Our target is a bacterial YciI-like protein: MKYLLFYEPVEGILARSQPYMEPHREHIRRFHEQGKLLMIGGMEDVERNGAVAVFTTRESAEAFAKADPFIVNGTVGRWHVIEWHEILAP

Our starting binder is a nanobody, numbered sequentially along its chain: QVQLVESGGALVQPGGSLRLSCAASGFTISKDVLRWYRQAPGKEREWVAGMAADDSYTSYEDSVKGRFTISRDDARNTVYLQMNSLKPEDTAVYYCNVAGGRDYWGQGTQVTVSS

Predicted structure:
């Protein structure tokens, strides 16, 4: 069982995020090194479709968003966490 | 019921100081990202300052760095914006905001910087 963190799409996010990209990357690296954040990416046409990250627990997904430079500086306004039941296909 | 109420806006002279307060009810600010925005006449609302839920990160818009300080008092469930060295271009309605699964806004407080 995994937890998906969605950052809701924001028009102009590519330009608006540039000043905060380095602190955001450091935030990602920290959570990934701790084994909390497994995967993160922007969807196709990120300004229309947003971004998603995969976490091992709901608590780590929420903690990530609540300290993310993109949330703190208003580059991203809204986020939500959904439980995800993976189906394994070896 | 979630509510944010800003106060402390006033008319001040250039170079003056104000402290804005935002009292929260219906949720606990120690668990949320806290932000201040402002909207000047005829302009879009713009981000001014923000603070991570765990106090690990604060950030300011370039034009207010060194003059404005965001803080919080968890015991009073209140967020503050200390504004020093105020300039006419700081004139705006100031809003506090809580970022989360739901986006909560106060109704704003007017700050006017004029001689």

None of these binders has been made or tested, so every structure and every effect on binding is a prediction.

## Gly50Ser/Gly100Asn

Let's begin with two binder glycines. Gly50, in CDR2, grazes the target's Val72, and Gly100, in CDR3, grazes its Trp79. Adding Gly50Ser/Gly100Asn should make binding much weaker.

The model can no longer place the binder reliably. Either site may lack room for a side chain, but this pair cannot tell us which. We keep the starting design as the parent.

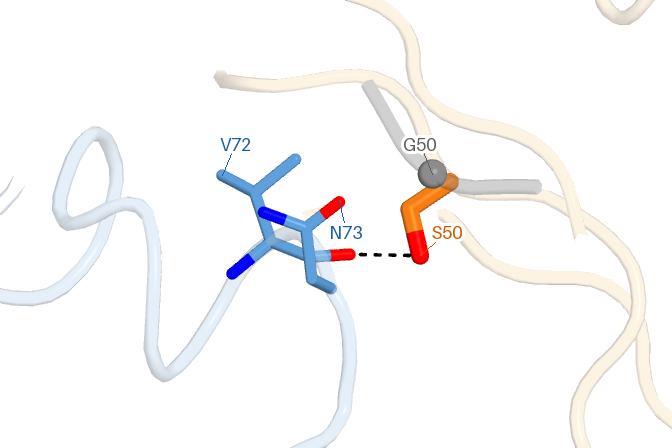
Gly50Ser beside target Val72 and Asn73, with the old side chain in gray, the new one in orange and target residues in blue. Here and below, any dashes link polar atoms that lie close in one sampled model; only those that persist from model to model count as bonds in the text.

## Tyr57Trp

The binder's Tyr57, in CDR2, rests against Pro69 and Val72 on a target helix. If Tyr57Trp is engineered in, the target is predicted to find the binder a looser partner.

Tryptophan keeps both contacts, and the binder's framework Trp47 even picks up target Gly74. The contacts don't explain the loss, and the parent stays.

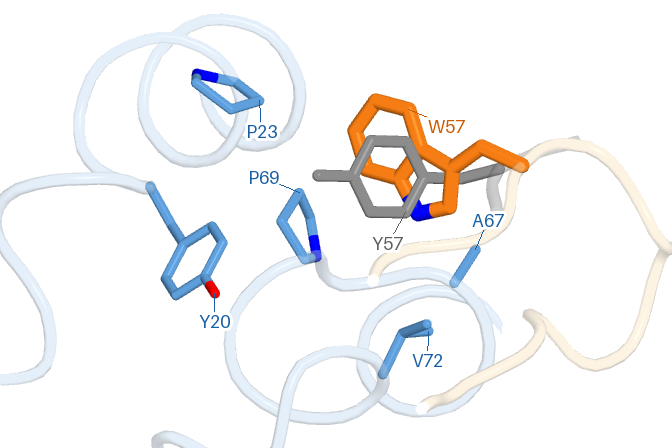
Tyr57Trp with target Tyr20, Pro23, Ala67, Pro69 and Val72.

## Arg35Leu/Ser59Val

Arg35, in the binder's CDR1, hydrogen-bonds to the backbone of target Ile71 and Val76. Ser59, in CDR2, brushes the target's Tyr20, Val72 and Asn73. Think of Arg35Leu/Ser59Val as a large predicted downgrade to binding.

No dependable complex emerges. Leucine's side chain cannot donate hydrogen bonds, which is a plausible cause, although the valine may contribute. We discard both.

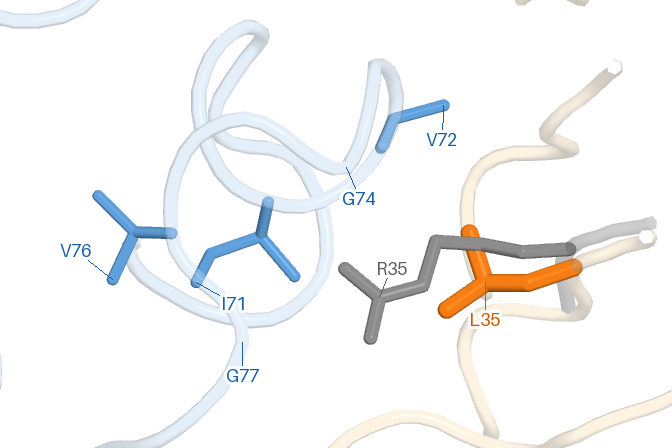
Arg35Leu with target Ile71, Val72, Gly74, Val76 and Gly77.

## Tyr57Val

Back to the binder's Tyr57, lying against target Pro69 and Val72. Now, when it comes to Tyr57Val, predicted binding gets worse.

The binder's placement becomes uncertain. Valine is hydrophobic, but probably too short to cover the surface that the ring covers. Tyrosine stays.

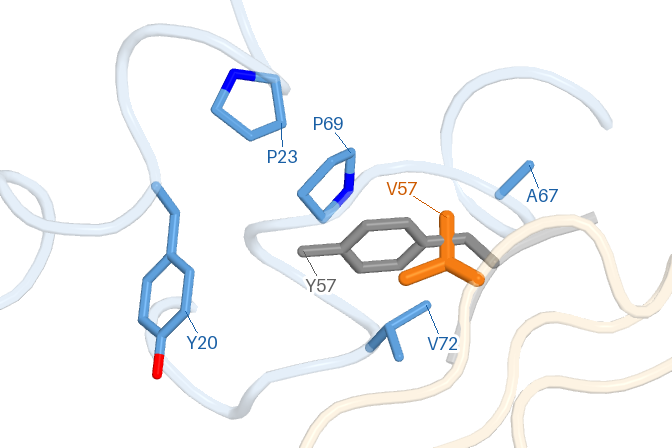
Tyr57Val with target Pro23, Ala67, Pro69 and Val72.

## Gly101Leu

Gly101, in the binder's CDR3, makes only glancing contact with Trp79 on a target strand. According to the structural model, Gly101Leu decreases binding.

The leucine does find something to lean on, the target's His80, so the contacts alone don't account for this. Perhaps a greasy side chain is a poor match here. The parent is unchanged.

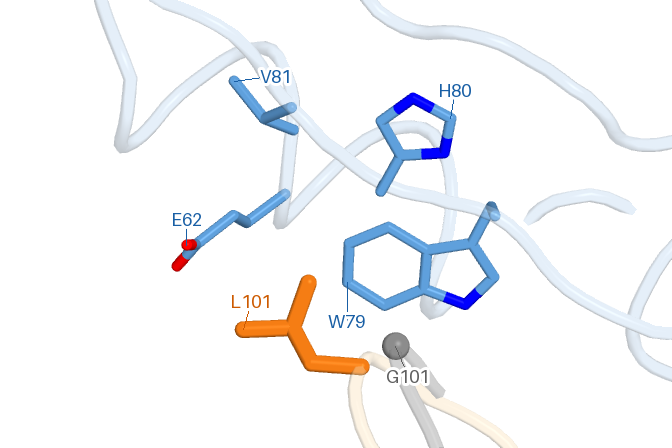
Gly101Leu with target Glu62, Trp79, His80 and Val81.

## Gly50Thr

Here we change only the binder's Gly50, which just reaches target Val72. With Gly50Thr, the modelled complex seems far more loosely bound, and we keep the glycine.

Again there is no trustworthy binding arrangement, and this time a single substitution is responsible. The likely reading is that the helix approaches too closely to leave room for a side chain.

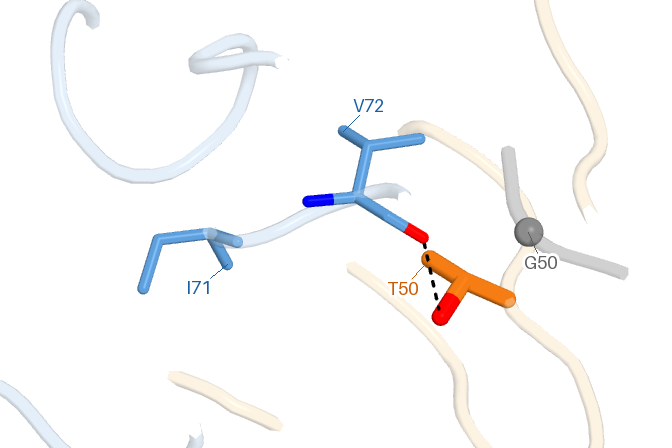
Gly50Thr beside target Ile71 and Val72.

## Lys31Asp/Asp103Glu

The binder's Lys31, in CDR1, makes a backbone hydrogen bond to target Lys66, while Asp103, in CDR3, sits against target Arg78. Adding Lys31Asp/Asp103Glu should make binding tighter.

Asp31 keeps the backbone bond, and Glu103 only skims the target's Gly77 and Arg78. With no added contact, charge is a possible explanation: an acid replaces a base near a target lysine. We cannot yet divide the credit, and both substitutions enter the new parent.

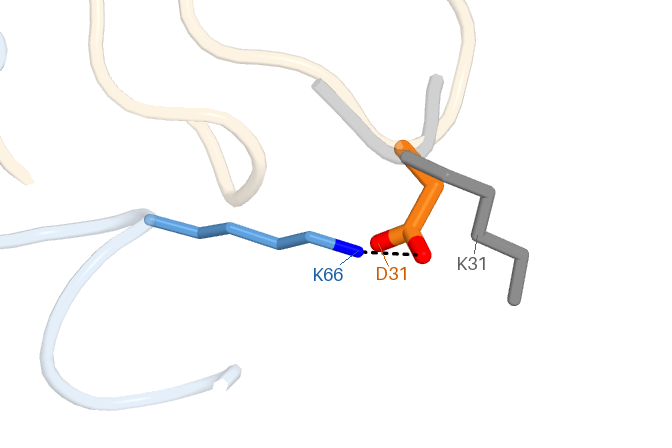
Lys31Asp beside target Lys66.

## Gly50Asp/Tyr57Ala

In this parent, binder Gly50 still grazes target Val72, and Tyr57 covers target Pro23, Pro69 and Val72. If Gly50Asp/Tyr57Ala is engineered in, we expect the target to find it a much looser partner.

The model settles on no clear complex. We have probably crowded a tight spot with a charge while stripping away a useful ring, and neither substitution is kept.

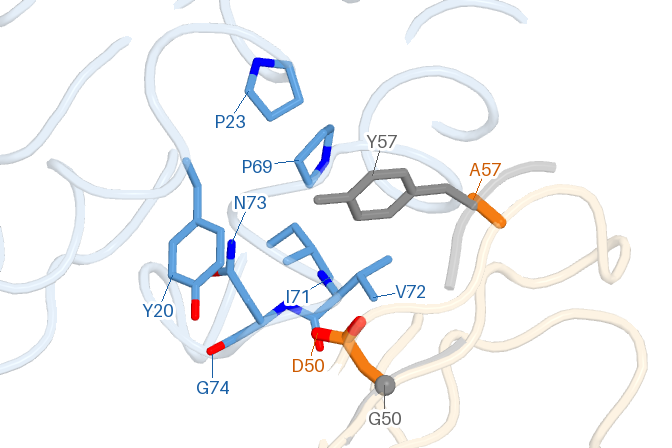
Tyr57Ala/Gly50Asp laid onto the parent's pose, with target Pro23, Pro69, Ile71, Val72 and Asn73.

## Ala99Leu/Gly101Arg

In the binder's CDR3, Ala99 lightly touches target Ile71, Gly77 and Trp79, and Gly101 lightly touches Trp79. Think of Ala99Leu/Gly101Arg as a predicted upgrade to binding.

Leu99 settles against Trp79, and Arg101 forms a salt bridge with target Glu62. There are costs: Arg101 comes near the like-charged target Arg58, and hydrogen bonds drop out between binder Arg35 and target Val76, and between binder Gly100 and target Trp79. Presumably the hydrophobic contact and ion pair together outweigh these. This variant becomes the parent.

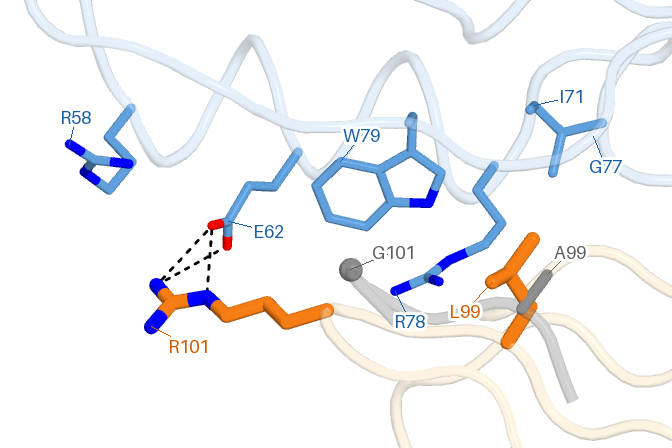
Ala99Leu/Gly101Arg with target Arg58, Glu62, Ile71, Arg78 and Trp79.

## Thr58Ile

The binder's Thr58, in CDR2, has no lasting contact with the target. Now, when it comes to Thr58Ile, predicted binding gets better.

Isoleucine makes no lasting contact either, but look at its neighbors: Tyr57 and Ser59 both gain hydrogen bonds to target Asn73. The binder's Arg101 also loses its close approach to target Arg58. The effect seems indirect, perhaps through how CDR2 is held. We carry Ile58 forward.

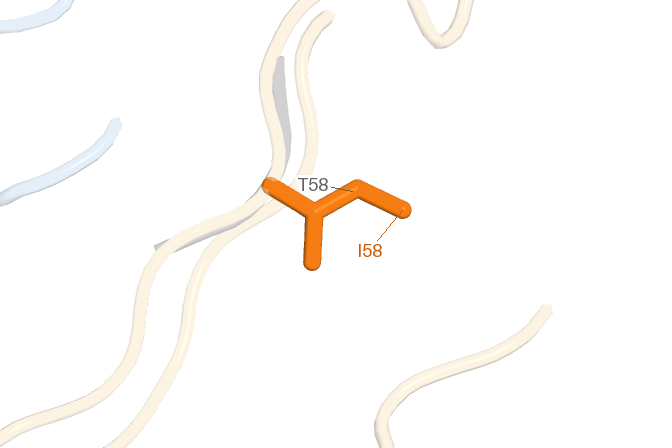
Thr58Ile, with no target residue near enough to be drawn.

## Gly100Leu/Glu103Tyr

In the current parent, binder Gly100 again has its backbone hydrogen bond to target Trp79, and Glu103 lies against target Arg78. According to the structural model, Gly100Leu/Glu103Tyr greatly decreases binding.

Leu100 loses touch with the target, Tyr103 rests on target Gly77 instead, and both CDR2 hydrogen bonds to Asn73 disappear. The loop may need glycine's flexibility, an acid near the arginine, or both. We keep the parent.

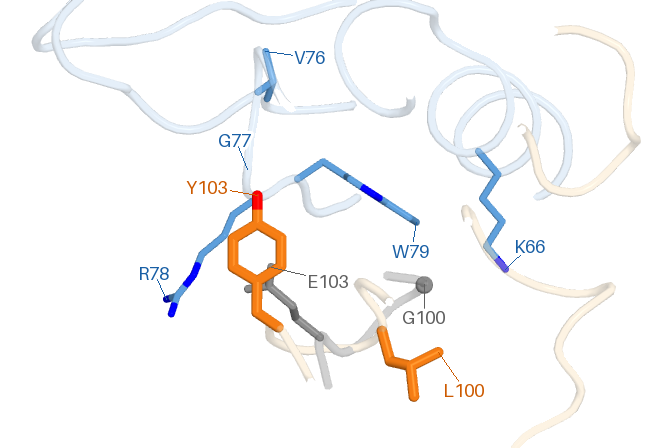
Glu103Tyr/Gly100Leu with target Gly77, Arg78 and Trp79.

## Asp31Lys

The binder's Asp31 holds a backbone hydrogen bond to target Lys66, and this variant restores the original lysine. With Asp31Lys, the modelled complex seems more loosely bound.

The backbone bond survives, but the CDR2 bonds to target Asn73 do not. This isolates position 31 and supports our earlier guess that an acid suits the neighborhood of Lys66 better than another positive charge. Asp31 stays.

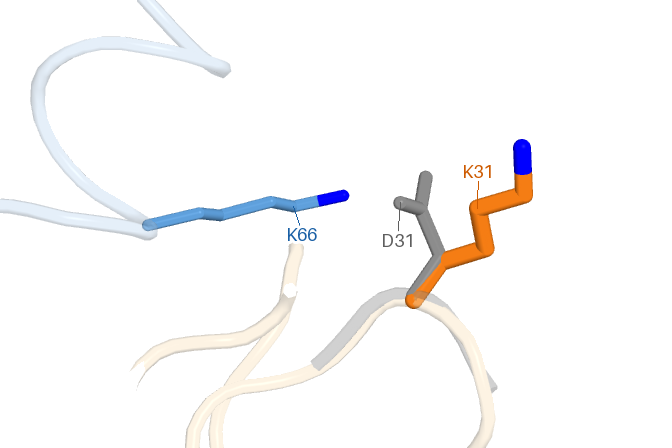
Asp31Lys beside target Lys66.

## Tyr57Arg/Ser59Ala

Binder Tyr57 covers target Pro23, Pro69 and Val72, and both it and Ser59 hydrogen-bond to target Asn73. Adding Tyr57Arg/Ser59Ala should make binding weaker.

Arg57 keeps Pro69 and bonds to the backbone of target Ala67, while Ala59 merely brushes Val72. Elsewhere, binder Arg35 trades its Val72 contact for bonds to the target backbone at Val76 and Gly77, and binder Trp47 reaches Gly74. These gains apparently cannot replace the ring and the Asn73 bonds, so the parent stands.

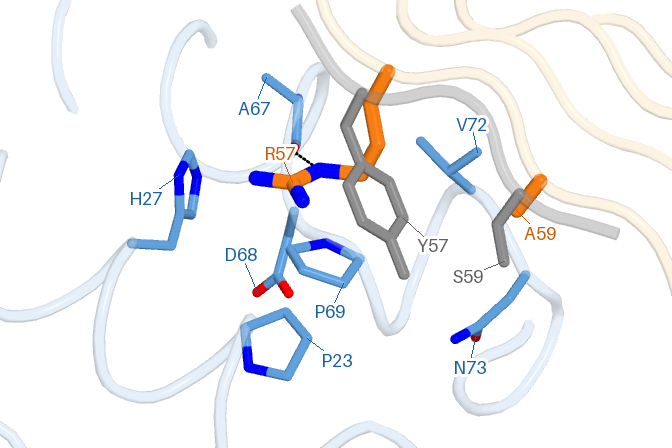
Tyr57Arg/Ser59Ala with target Pro23, Ala67, Pro69, Val72 and Asn73.

## Arg35Tyr/Leu99Phe

Binder Arg35 bonds to the backbone of target Ile71 and leans on Val72. Binder Leu99 nestles against target Ile71, Arg78 and Trp79. If Arg35Tyr/Leu99Phe is engineered in, the target is predicted to find it a far looser partner.

No convincing docked structure results. Two rigid rings may be too bulky around Ile71, and the arginine's hydrogen bonding is given up too. Neither is adopted.

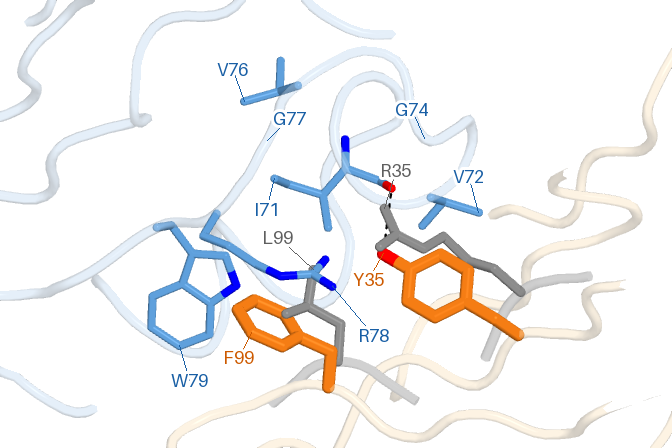
Arg35Tyr/Leu99Phe with target Ile71, Val72, Arg78 and Trp79.

## Leu99Ala/Glu103Thr

Consider binder Leu99 again, against target Ile71, Arg78 and Trp79, together with Glu103, against Arg78. Think of Leu99Ala/Glu103Thr as a downgrade to predicted binding.

Ala99 only skims Ile71 and Trp79, Thr103 only skims target Gly77, and the CDR2 bonds to Asn73 are lost. The shorter side chains probably leave the target strand poorly covered, though we cannot separate their effects. The parent remains.

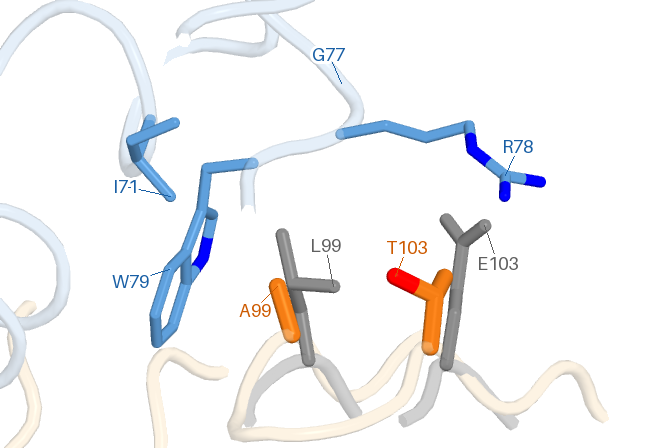
Leu99Ala/Glu103Thr with target Ile71, Gly77, Arg78 and Trp79.

## Arg35Ile/Tyr57Phe

Both binder residues here combine packing with a hydrogen bond: Arg35 touches target Val72 and bonds to Ile71, while Tyr57 covers Pro23, Pro69 and Val72 and bonds to Asn73. Now, when it comes to Arg35Ile/Tyr57Phe, predicted binding gets much worse.

The model cannot position the binder with confidence. Both substitutions remove polar groups, and although Arg35 is a recurring suspect, it has never been changed alone. We retain both original residues.

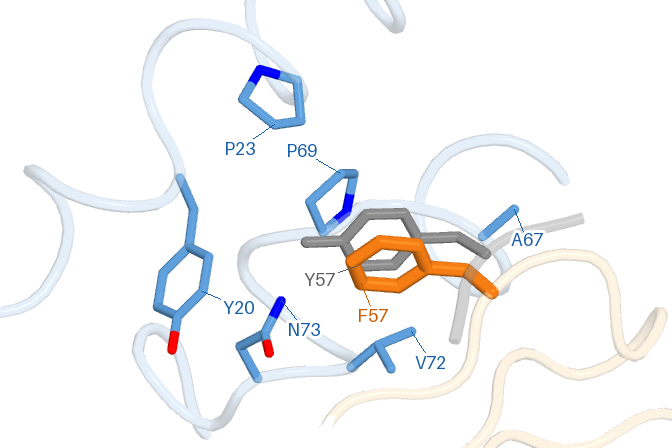
Tyr57Phe with target Pro23, Pro69, Val72 and Asn73.

## Val33Leu/Ala53Ser

Val33, in the binder's CDR1, fits against target Lys66, Ile71 and Val72. Ala53, in CDR2, touches Lys66 and shares a backbone-to-backbone hydrogen bond with it. According to the structural model, Val33Leu/Ala53Ser sharply decreases binding.

Those contacts all persist, and Ser53 even adds a bond to the Lys66 backbone. But binder Arg35 loses Val72, and Tyr57 and Ser59 lose Asn73. The extra bulk may shift the binder out of its best fit. We stay with the parent.

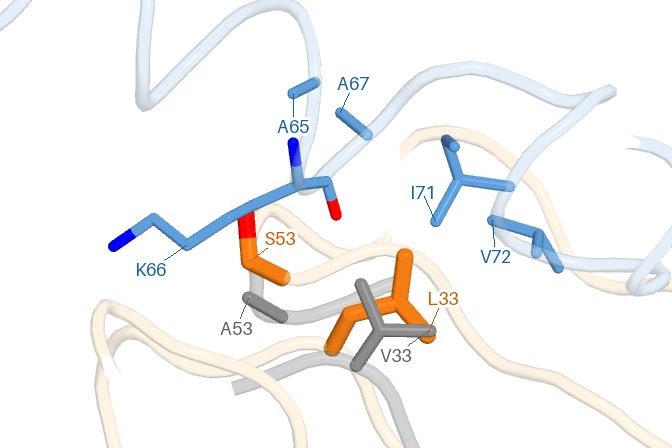
Val33Leu/Ala53Ser with target Ala65, Lys66, Ala67, Ile71 and Val72.

## What the target wants

The best design overall carries Lys31Asp/Thr58Ile/Ala99Leu/Gly101Arg/Asp103Glu. It has a confidently modelled interface and is predicted to bind far better than the start.

Here is its sequence: QVQLVESGGALVQPGGSLRLSCAASGFTISDDVLRWYRQAPGKEREWVAGMAADDSYISYEDSVKGRFTISRDDARNTVYLQMNSLKPEDTAVYYCNVLGRREYWGQGTQVTVSS

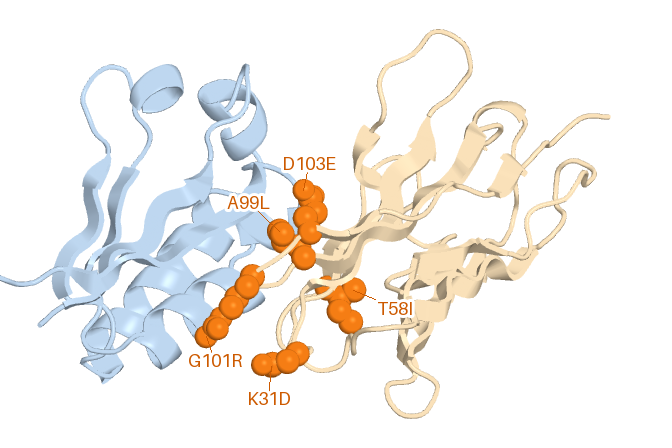
The whole final complex, with the target in pale blue, the binder in pale orange and side chains that differ from the start as orange spheres.

Against the target's helical stretch from Lys66 to Asn73, the predictions favor a close fit from the binder's compact Val33, Ala52 and Ala53, with Trp47 against Val72 and Asn73, and Arg35 bonding to the Ile71 backbone. They favor tyrosine at binder position 57, covering Pro23, Pro69 and Val72 and joining Ser59 in hydrogen bonds to Asn73. Asp31 suits the target's Lys66, and Ile58 appears to help indirectly.

In CDR3, the favored combination is a medium-sized hydrophobic Leu99 against target Ile71 and Trp79, Gly100 bonding through its backbone to Trp79, a positive Arg101 for Glu62, and an acidic Glu103 beside Arg78.

The predictions argue against a side chain at binder position 50, lysine at 31, leucine at 101, and tryptophan or valine at 57. On evidence from paired substitutions only, they also discourage replacing Arg35 or Gly100, or enlarging Val33 and Ala53 together. And they favor judging the whole interface, since a new contact at one position can come with losses elsewhere.